Client: The target is an RHS repeat protein from an unclassified Nitrospira.

Target sequence: MNRTSTRKDPLLNTETYTYDNNGNLATLLDRKSQTTTYTYDPLNRRTKATFQDGTSTNYTYDAGNRITQVQEKNSGGTVTATITRVYDGLDRLTQEVTAQETVNYTYDNANRRRQLQQGDKLGDH

Starting minibinder: MSEDEEFEARVARLEAEIRADRGPITAESLRERFPGASLDDLIRMLEHAGRTSIGLAFEIQSLLNQVFRLEAERQ

This is the structural model for those sequences.
């Protein structure tokens, strides 16, 4: 049985936060009377935020606890948008994939990120 | 400006800071950008952000996960 506790913002007095037995935020009732509901995996990582209108944001993780995919879904559960991110072995973003484009990033010796222009080619020898 | 308007402005600034960053933003850098904000303040701001675009959802949830870890380490 999950434990739920309530926290109210004393300054606003109109928002309500409930928590699951692991201390994760389970619901947020905002000042416009809109409720957001959250779900978590067994590692206490947030996998879904469901909004009052039934739409949701859904998160996928890798073994390093980095978010590798976010999906938006409509109230019927249909995926309406997806972003996927790829990281290198130093936890740096190297690629972002959307429906409209793929953007690649490289890093210089000072760890500064540059966006790789479309049409740039890394020649093989 | 009312307290609600101040909170909304802080959330909008947070979203702008996250969108402007060309490299990974961390919970530690957020504490520097919002001095005086408690971990609970950062969580509250982050929970109200990030739902306006899918790109922000990546960054907001990553930052939330970092703040949650920092909060758990204090216990």

All structures and effects on binding here come from computation, not from experiment.

The first mutant has proline in place of Asp21 and serine in place of Ile54, both in loops, glutamate in place of His48 in helix 3, and serine in place of Gln61 in helix 4. What happens?

Consultant: Computed binding goes down sharply, and no reliable pose emerges. Serine probably cannot fill the space Ile54 occupies against the target's Val70 and Ile83, while Glu48 would put an acid beside the target's Glu15, formerly a hydrogen-bond partner.

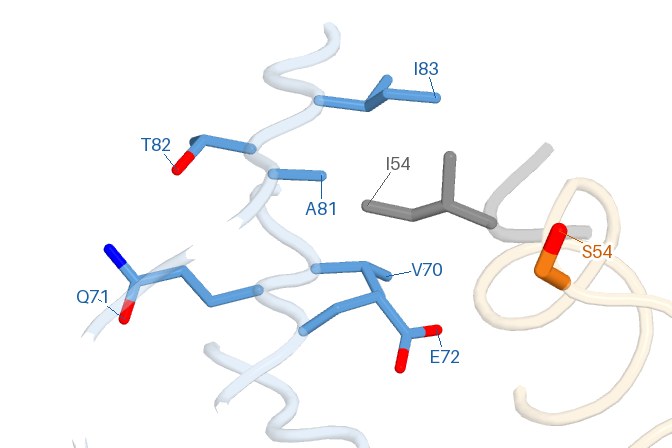
Serine in place of Ile54, overlaid on the earlier pose near the target's Val70, Glu72 and Ile83, with the old side chain gray, the new one orange and target residues blue. Here and below, any dashes link polar atoms that lie close in one sampled model; some don't hold up in repeat predictions, and the text doesn't count them.

Client: What about alanine in place of Asp4 in helix 1, tryptophan in place of loop residue Arg22, and, in helix 4, alanine in place of Phe58 and lysine in place of Glu59?

Consultant: This mutant is predicted to bind far worse, and its placement is uncertain. It gives up the ring covering the target's Ile67, Val70 and Ile83, plus the acids paired with the target's Arg31 and Arg85. Any of these losses could matter.

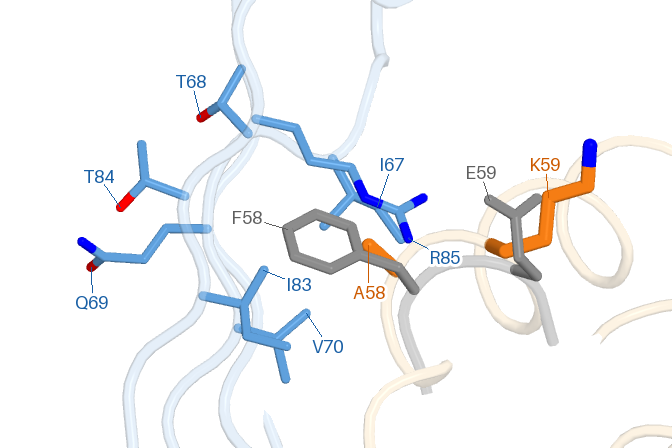
Alanine in place of Phe58 and lysine in place of Glu59, overlaid on the earlier pose by the target's Ile67, Val70 and Arg85.

Client: And valine in place of Ala57 with isoleucine in place of Leu64, both in helix 4?

Consultant: Predicted affinity decreases. Val57 rests against the target's Tyr59 and Val70, which alanine only grazes, but the binder's Gln61 loses its contact with that tyrosine. The added bulk may disturb its neighbors. Ile64, like leucine, hardly reaches the target's Arg46.

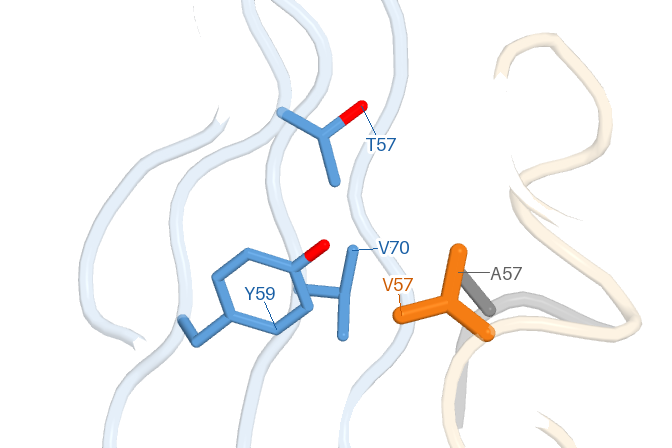
Valine in place of Ala57, by the target's Thr57, Tyr59 and Val70.

Client: Suppose alanine in place of Phe58 comes with glutamate in place of Gln61?

Consultant: The pair is predicted to destabilize the complex greatly, leaving no dependable pose. Both original residues touch the target's Ile67, and losing the broad nonpolar surface of Phe58 is a plausible cause, though glutamate may contribute.

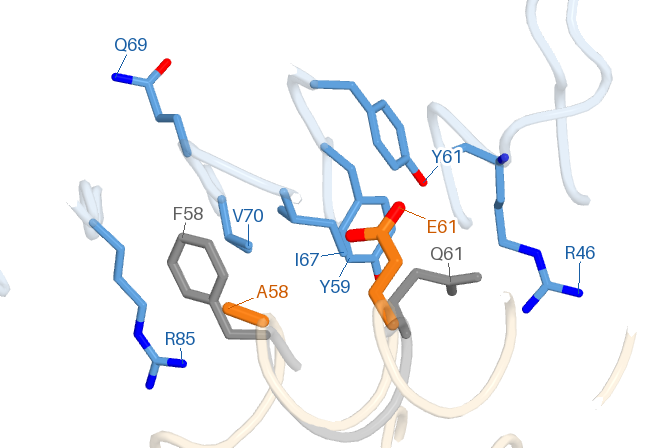
Alanine in place of Phe58 and glutamate in place of Gln61, overlaid on the earlier pose near the target's Arg46, Ile67 and Val70.

Client: How about tyrosine in place of Asp40 and leucine in place of both Arg44 and Glu47, all in helix 3, with glycine in place of Ala57?

Consultant: Computed binding falls steeply, and the new contacts cannot be trusted. Asp40 and Glu47 form salt bridges with the target's Arg7 and Arg46, which uncharged replacements cannot do. Glycine may also loosen helix 4.

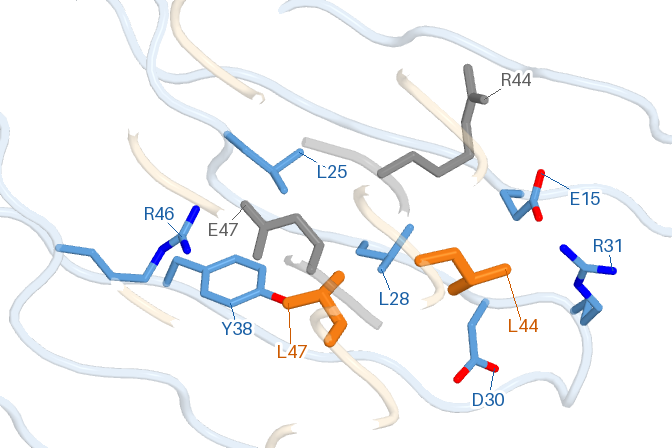
Leucine in place of both Glu47 and Arg44, near the target's Glu15, Leu25 and Arg46.

Client: What does tyrosine in place of Arg51 in helix 3 do, alongside leucine in place of Ala57?

Consultant: The mutant is predicted to bind much more weakly, with no clear docking position. Arg51 lies against the target's Phe51, and Ala57 sits close to its Tyr59. Perhaps the replacements fit poorly there, despite removing a positive charge near the target's Arg46.

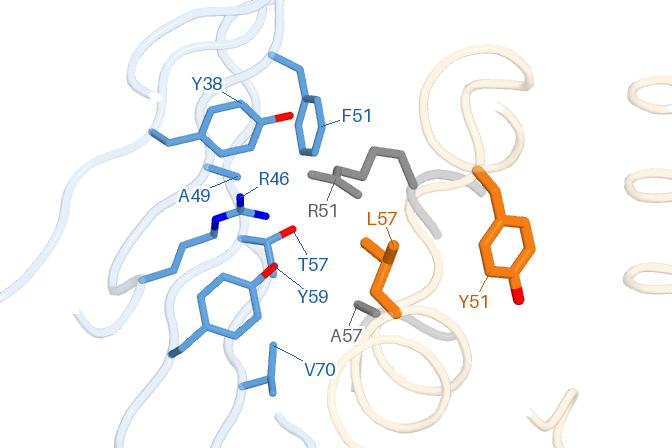
Tyrosine in place of Arg51 and leucine in place of Ala57, by the target's Arg46, Phe51 and Tyr59.

Client: Next is tyrosine in place of Glu3 in helix 1, methionine in place of Arg44, lysine in place of Arg51 and asparagine in place of Phe58.

Consultant: Predicted affinity decreases, and the binder shifts. Tyr3 meets the target's Pro10 and Leu11, Met44 lies along its Arg7 without the former charge repulsion, and Lys51 pairs with its Asp30. Asn58, however, trades extensive packing for a hydrogen bond to the target's backbone at Asn65, which may outweigh those gains.

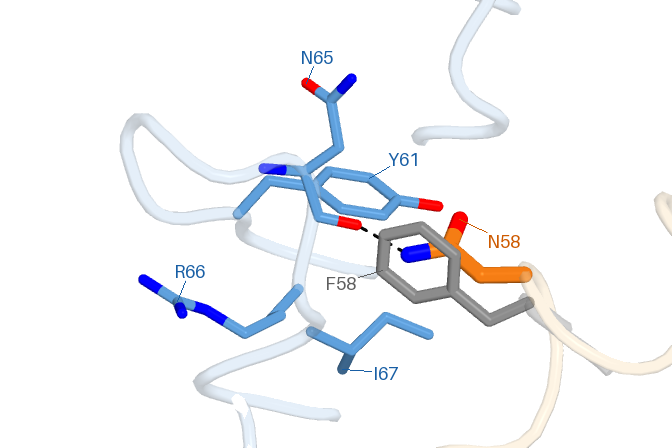
Asparagine in place of Phe58, with the old binder overlaid on the new pose, near the target's Asn65 and Ile67.

Client: And asparagine in place of Asp40, leucine in place of Glu47, lysine in place of Glu59 and methionine in place of Gln61?

Consultant: Computed binding goes far down, with the pose left unresolved. The acids facing the target's Arg7, Arg46 and Arg85 all disappear, and Lys59 could repel that last arginine. Poor charge matching is a likely explanation.

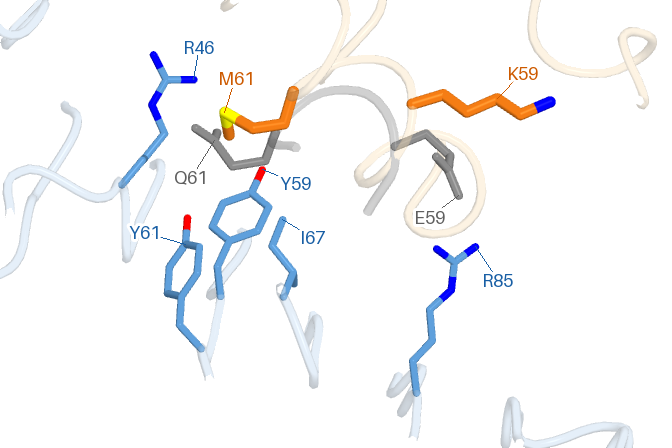
Methionine in place of Gln61 and lysine in place of Glu59, near the target's Arg46, Tyr59 and Arg85.

Client: What if glutamate goes in place of each of Asp4, Arg22 and Gln61, with lysine in place of Leu64?

Consultant: That mutant is predicted to bind far worse. Glu61 keeps glutamine's packing against the target's Tyr59 and Ile67 and gains a salt bridge to its Arg46, but Lys64 brings a positive charge beside the same arginine. Glu4 also loses aspartate's bridge to the target's Arg31. These costs may overwhelm the new pairing.

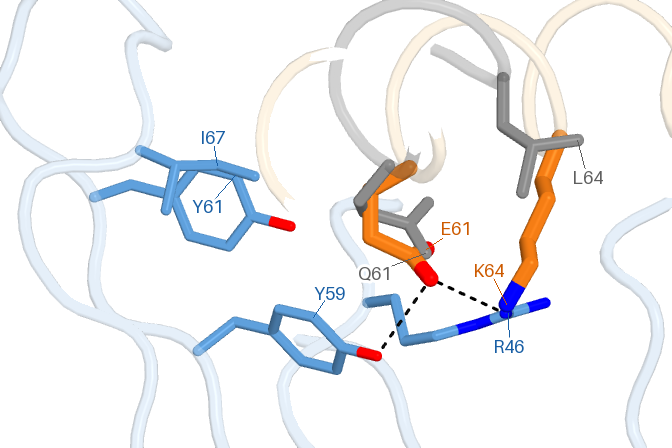
Glutamate in place of Gln61 and lysine in place of Leu64, by the target's Arg46, Tyr59 and Ile67.

Client: Now take aspartate in place of Glu8 in helix 1, methionine in place of Arg44, and, in the loop, arginine in place of Ile54 and aspartate in place of Gly55.

Consultant: This is predicted to bind more tightly than the starting design, so it becomes the best design so far and all four mutations carry forward. Asp8 forms a salt bridge with the target's Arg31 that Glu8 lacks. Met44 removes a positive charge near the target's Arg7 and settles against its Tyr17. Arg54 leaves isoleucine's largely nonpolar site to lie on the target's Phe51, hydrogen-bond to its Thr55 and pair with its Glu72. Asp55 has no lasting contact. The gain belongs to the set and may reflect better charge matching.

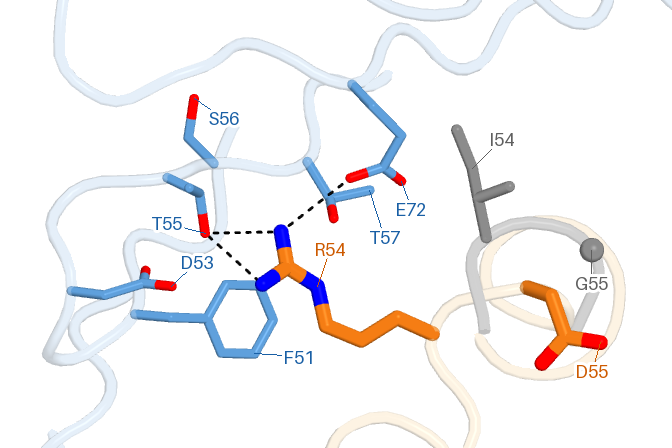
Arginine in place of Ile54 and aspartate in place of Gly55, with the old binder overlaid on the new pose, near the target's Phe51, Thr55 and Glu72.

Client: What follows from glutamate in place of loop residue Gly23 and arginine in place of Glu47?

Consultant: Predicted affinity decreases greatly from the best design so far, and no convincing arrangement emerges. Gly23 only skims the target, whereas Glu47 touches its Leu25 and pairs with its Arg46. Reversing that charge probably turns attraction into repulsion.

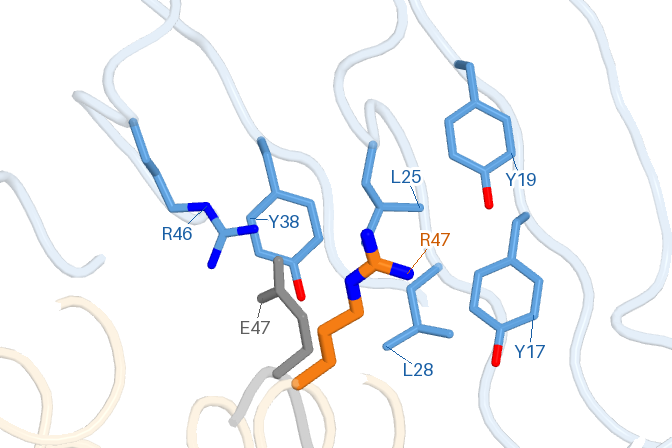
Arginine in place of Glu47, near the target's Leu25, Tyr38 and Arg46.

Client: And asparagine in place of Ser2, near the chain's start, with isoleucine in place of Asn65 in helix 4?

Consultant: Computed binding is essentially unchanged, and neither mutation is kept. Position 2 has no stable contact either way, and position 65 only brushes the target around its Tyr61. The binder loses Asp4's salt bridge and a hydrogen bond from Gln61 to the target's Arg46 without evident cost.

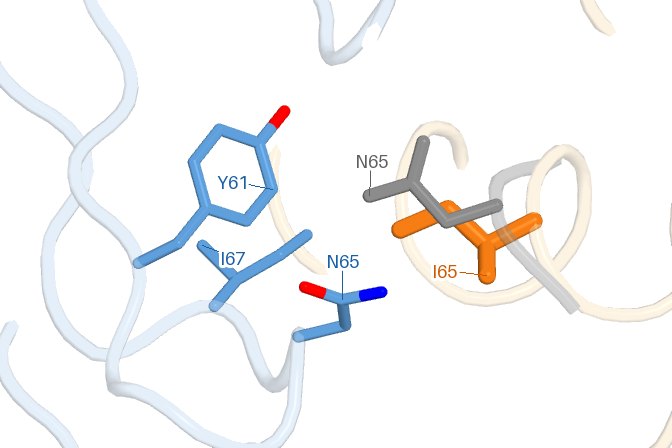
Isoleucine in place of the binder's Asn65, beside the target's Tyr61, Asn65 and Ile67.

Client: How about lysine in place of Glu3, glutamate in place of Asp4, isoleucine in place of Asp8 and tyrosine in place of Phe58?

Consultant: Together they are predicted to destabilize the complex. Helix 1 loses its salt bridges to the target's Arg31. Tyr58 hydrogen-bonds to the target's Tyr87 and Ile67 backbone but no longer covers its Ile83. The new polar bonds apparently do not repay the lost pairing and packing.

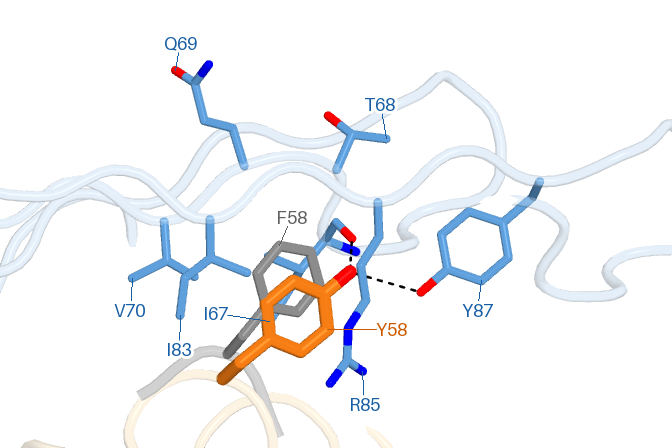
Tyrosine in place of Phe58, among the target's Ile67, Val70, Arg85 and Tyr87.

Client: Consider isoleucine in place of Glu3, glutamine in place of both Gly23 and Glu59, and methionine in place of Ala57.

Consultant: Computed binding drops a long way. Ile3, Gln23 and Met57 gain packing against the target's Leu11, Arg112 and Tyr59, respectively, which does not explain the drop. Gln59 touches the target's Arg85 but cannot keep the salt bridge. That loss, or crowding at position 57, may be responsible.

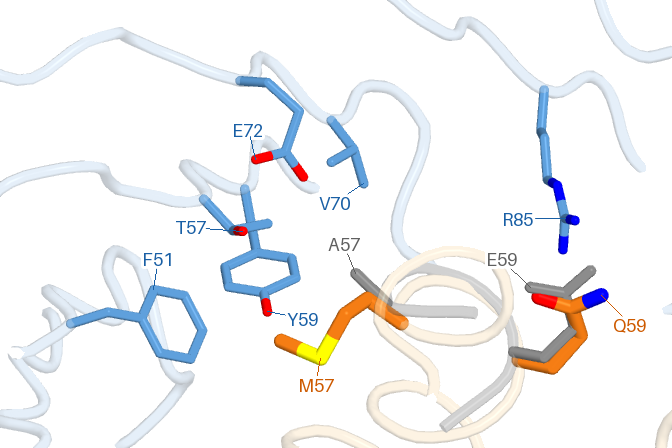
Methionine in place of Ala57 and glutamine in place of Glu59, near the target's Thr57, Tyr59 and Arg85.

Client: What about tryptophan in place of Phe7 in helix 1, with glutamine in place of His48?

Consultant: Predicted affinity increases, and both mutations join the best design so far. Phe7 scarcely reaches the target's Arg31, while the larger tryptophan lies against its Pro10 and Leu11, a nonpolar surface suited to a broad ring. Gln48 gives up histidine's hydrogen bond to the target's Glu15, and the binder's Arg51 now pairs with that glutamate instead of the target's Asp30. Either mutation could supply the gain.

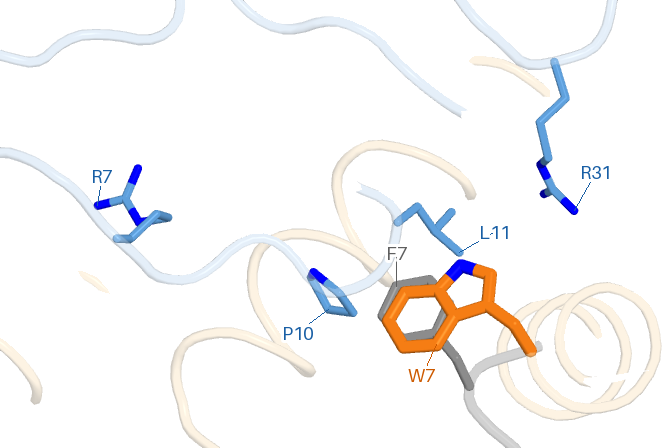
Tryptophan in place of Phe7, by the target's Pro10, Leu11 and Arg31.

Client: And phenylalanine in place of Trp7, arginine in place of Met44, isoleucine in place of Arg54 and, in helix 4, tyrosine in place of Phe68?

Consultant: The mutant is predicted to bind much more weakly, in a shifted pose. Trp7's packing and Arg54's polar bonds vanish, and Arg44 again sits near the target's Arg7, although it also pairs with its Glu15. Tyr68 makes only glancing contact. This suggests that Trp7, Met44 and Arg54 matter as a group.

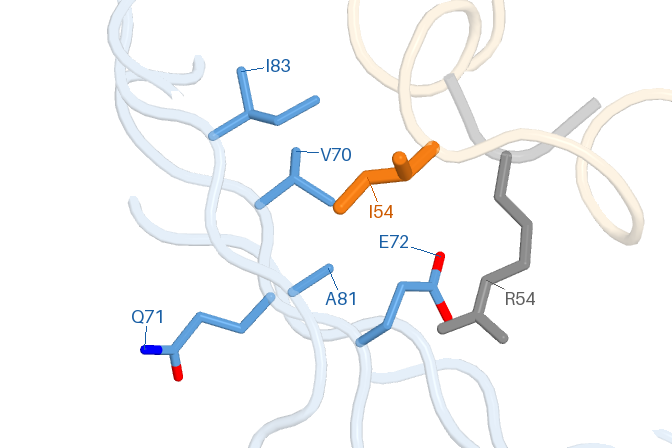
Isoleucine in place of Arg54, with the old binder overlaid on the new pose, near the target's Val70, Glu72 and Ala81.

Client: What happens with leucine in place of Asp4, glutamine in place of Asp8, and, in helix 3, asparagine in place of Asp41 and methionine in place of Arg51?

Consultant: Predicted affinity decreases sharply, and the binder cannot be placed with confidence. Asp41 hardly meets the target, but the other mutations remove the charges paired with the target's Arg31 and Glu15. Methionine might mimic Arg51's packing against the target's Leu28 and Phe51, but not its salt bridge.

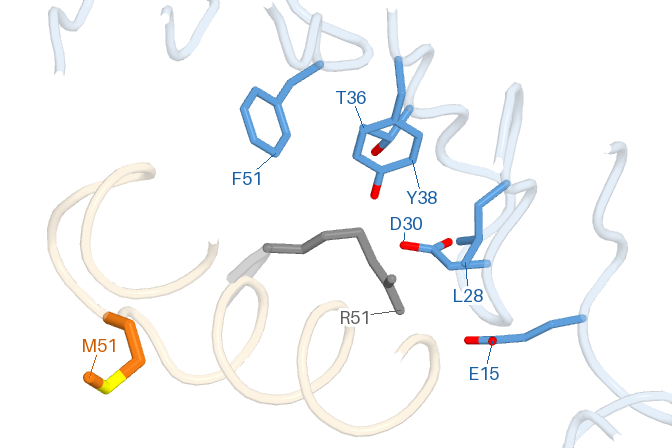
Methionine in place of Arg51, overlaid on the earlier pose near the target's Glu15, Leu28 and Phe51.

Client: Which design is best overall?

Consultant: The one carrying Trp7, Asp8, Met44, Gln48, Arg54 and Asp55, which is predicted to bind far better than the start and has a confidently modelled interface.

Its sequence is: MSEDEEWDARVARLEAEIRADRGPITAESLRERFPGASLDDLIMMLEQAGRTSRDLAFEIQSLLNQVFRLEAERQ

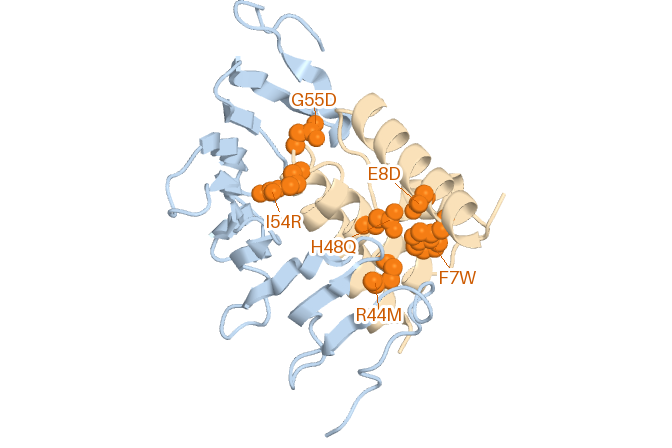
The whole final complex, with the target pale blue, the binder pale orange and side chains that differ from the start as orange spheres.

Client: So what does this target want from a binder?

Consultant: The predictions favor acids facing its arginines: the binder's Asp4 and Asp8 at the target's Arg31, Asp40 and Glu71 at its Arg7, Glu47 at its Arg46, and Glu59 at its Arg85. They favor arginines at binder positions 51 and 54, which lie against the target's Phe51 while reaching its Glu15 and Glu72.

For packing, they favor Phe58 on the target's Ile67, Val70 and Ile83, a large aromatic at position 7 over its Pro10 and Leu11, uncharged Met44 by its Tyr17, and Gln61 against its Tyr59, with alanine kept at binder position 57.

They disfavor neutralizing or reversing the paired charges, putting positive charges beside the target's arginines, making position 58 smaller or more polar, and adding bulk at position 57. Because every mutant combines mutations, each of these preferences remains an inference.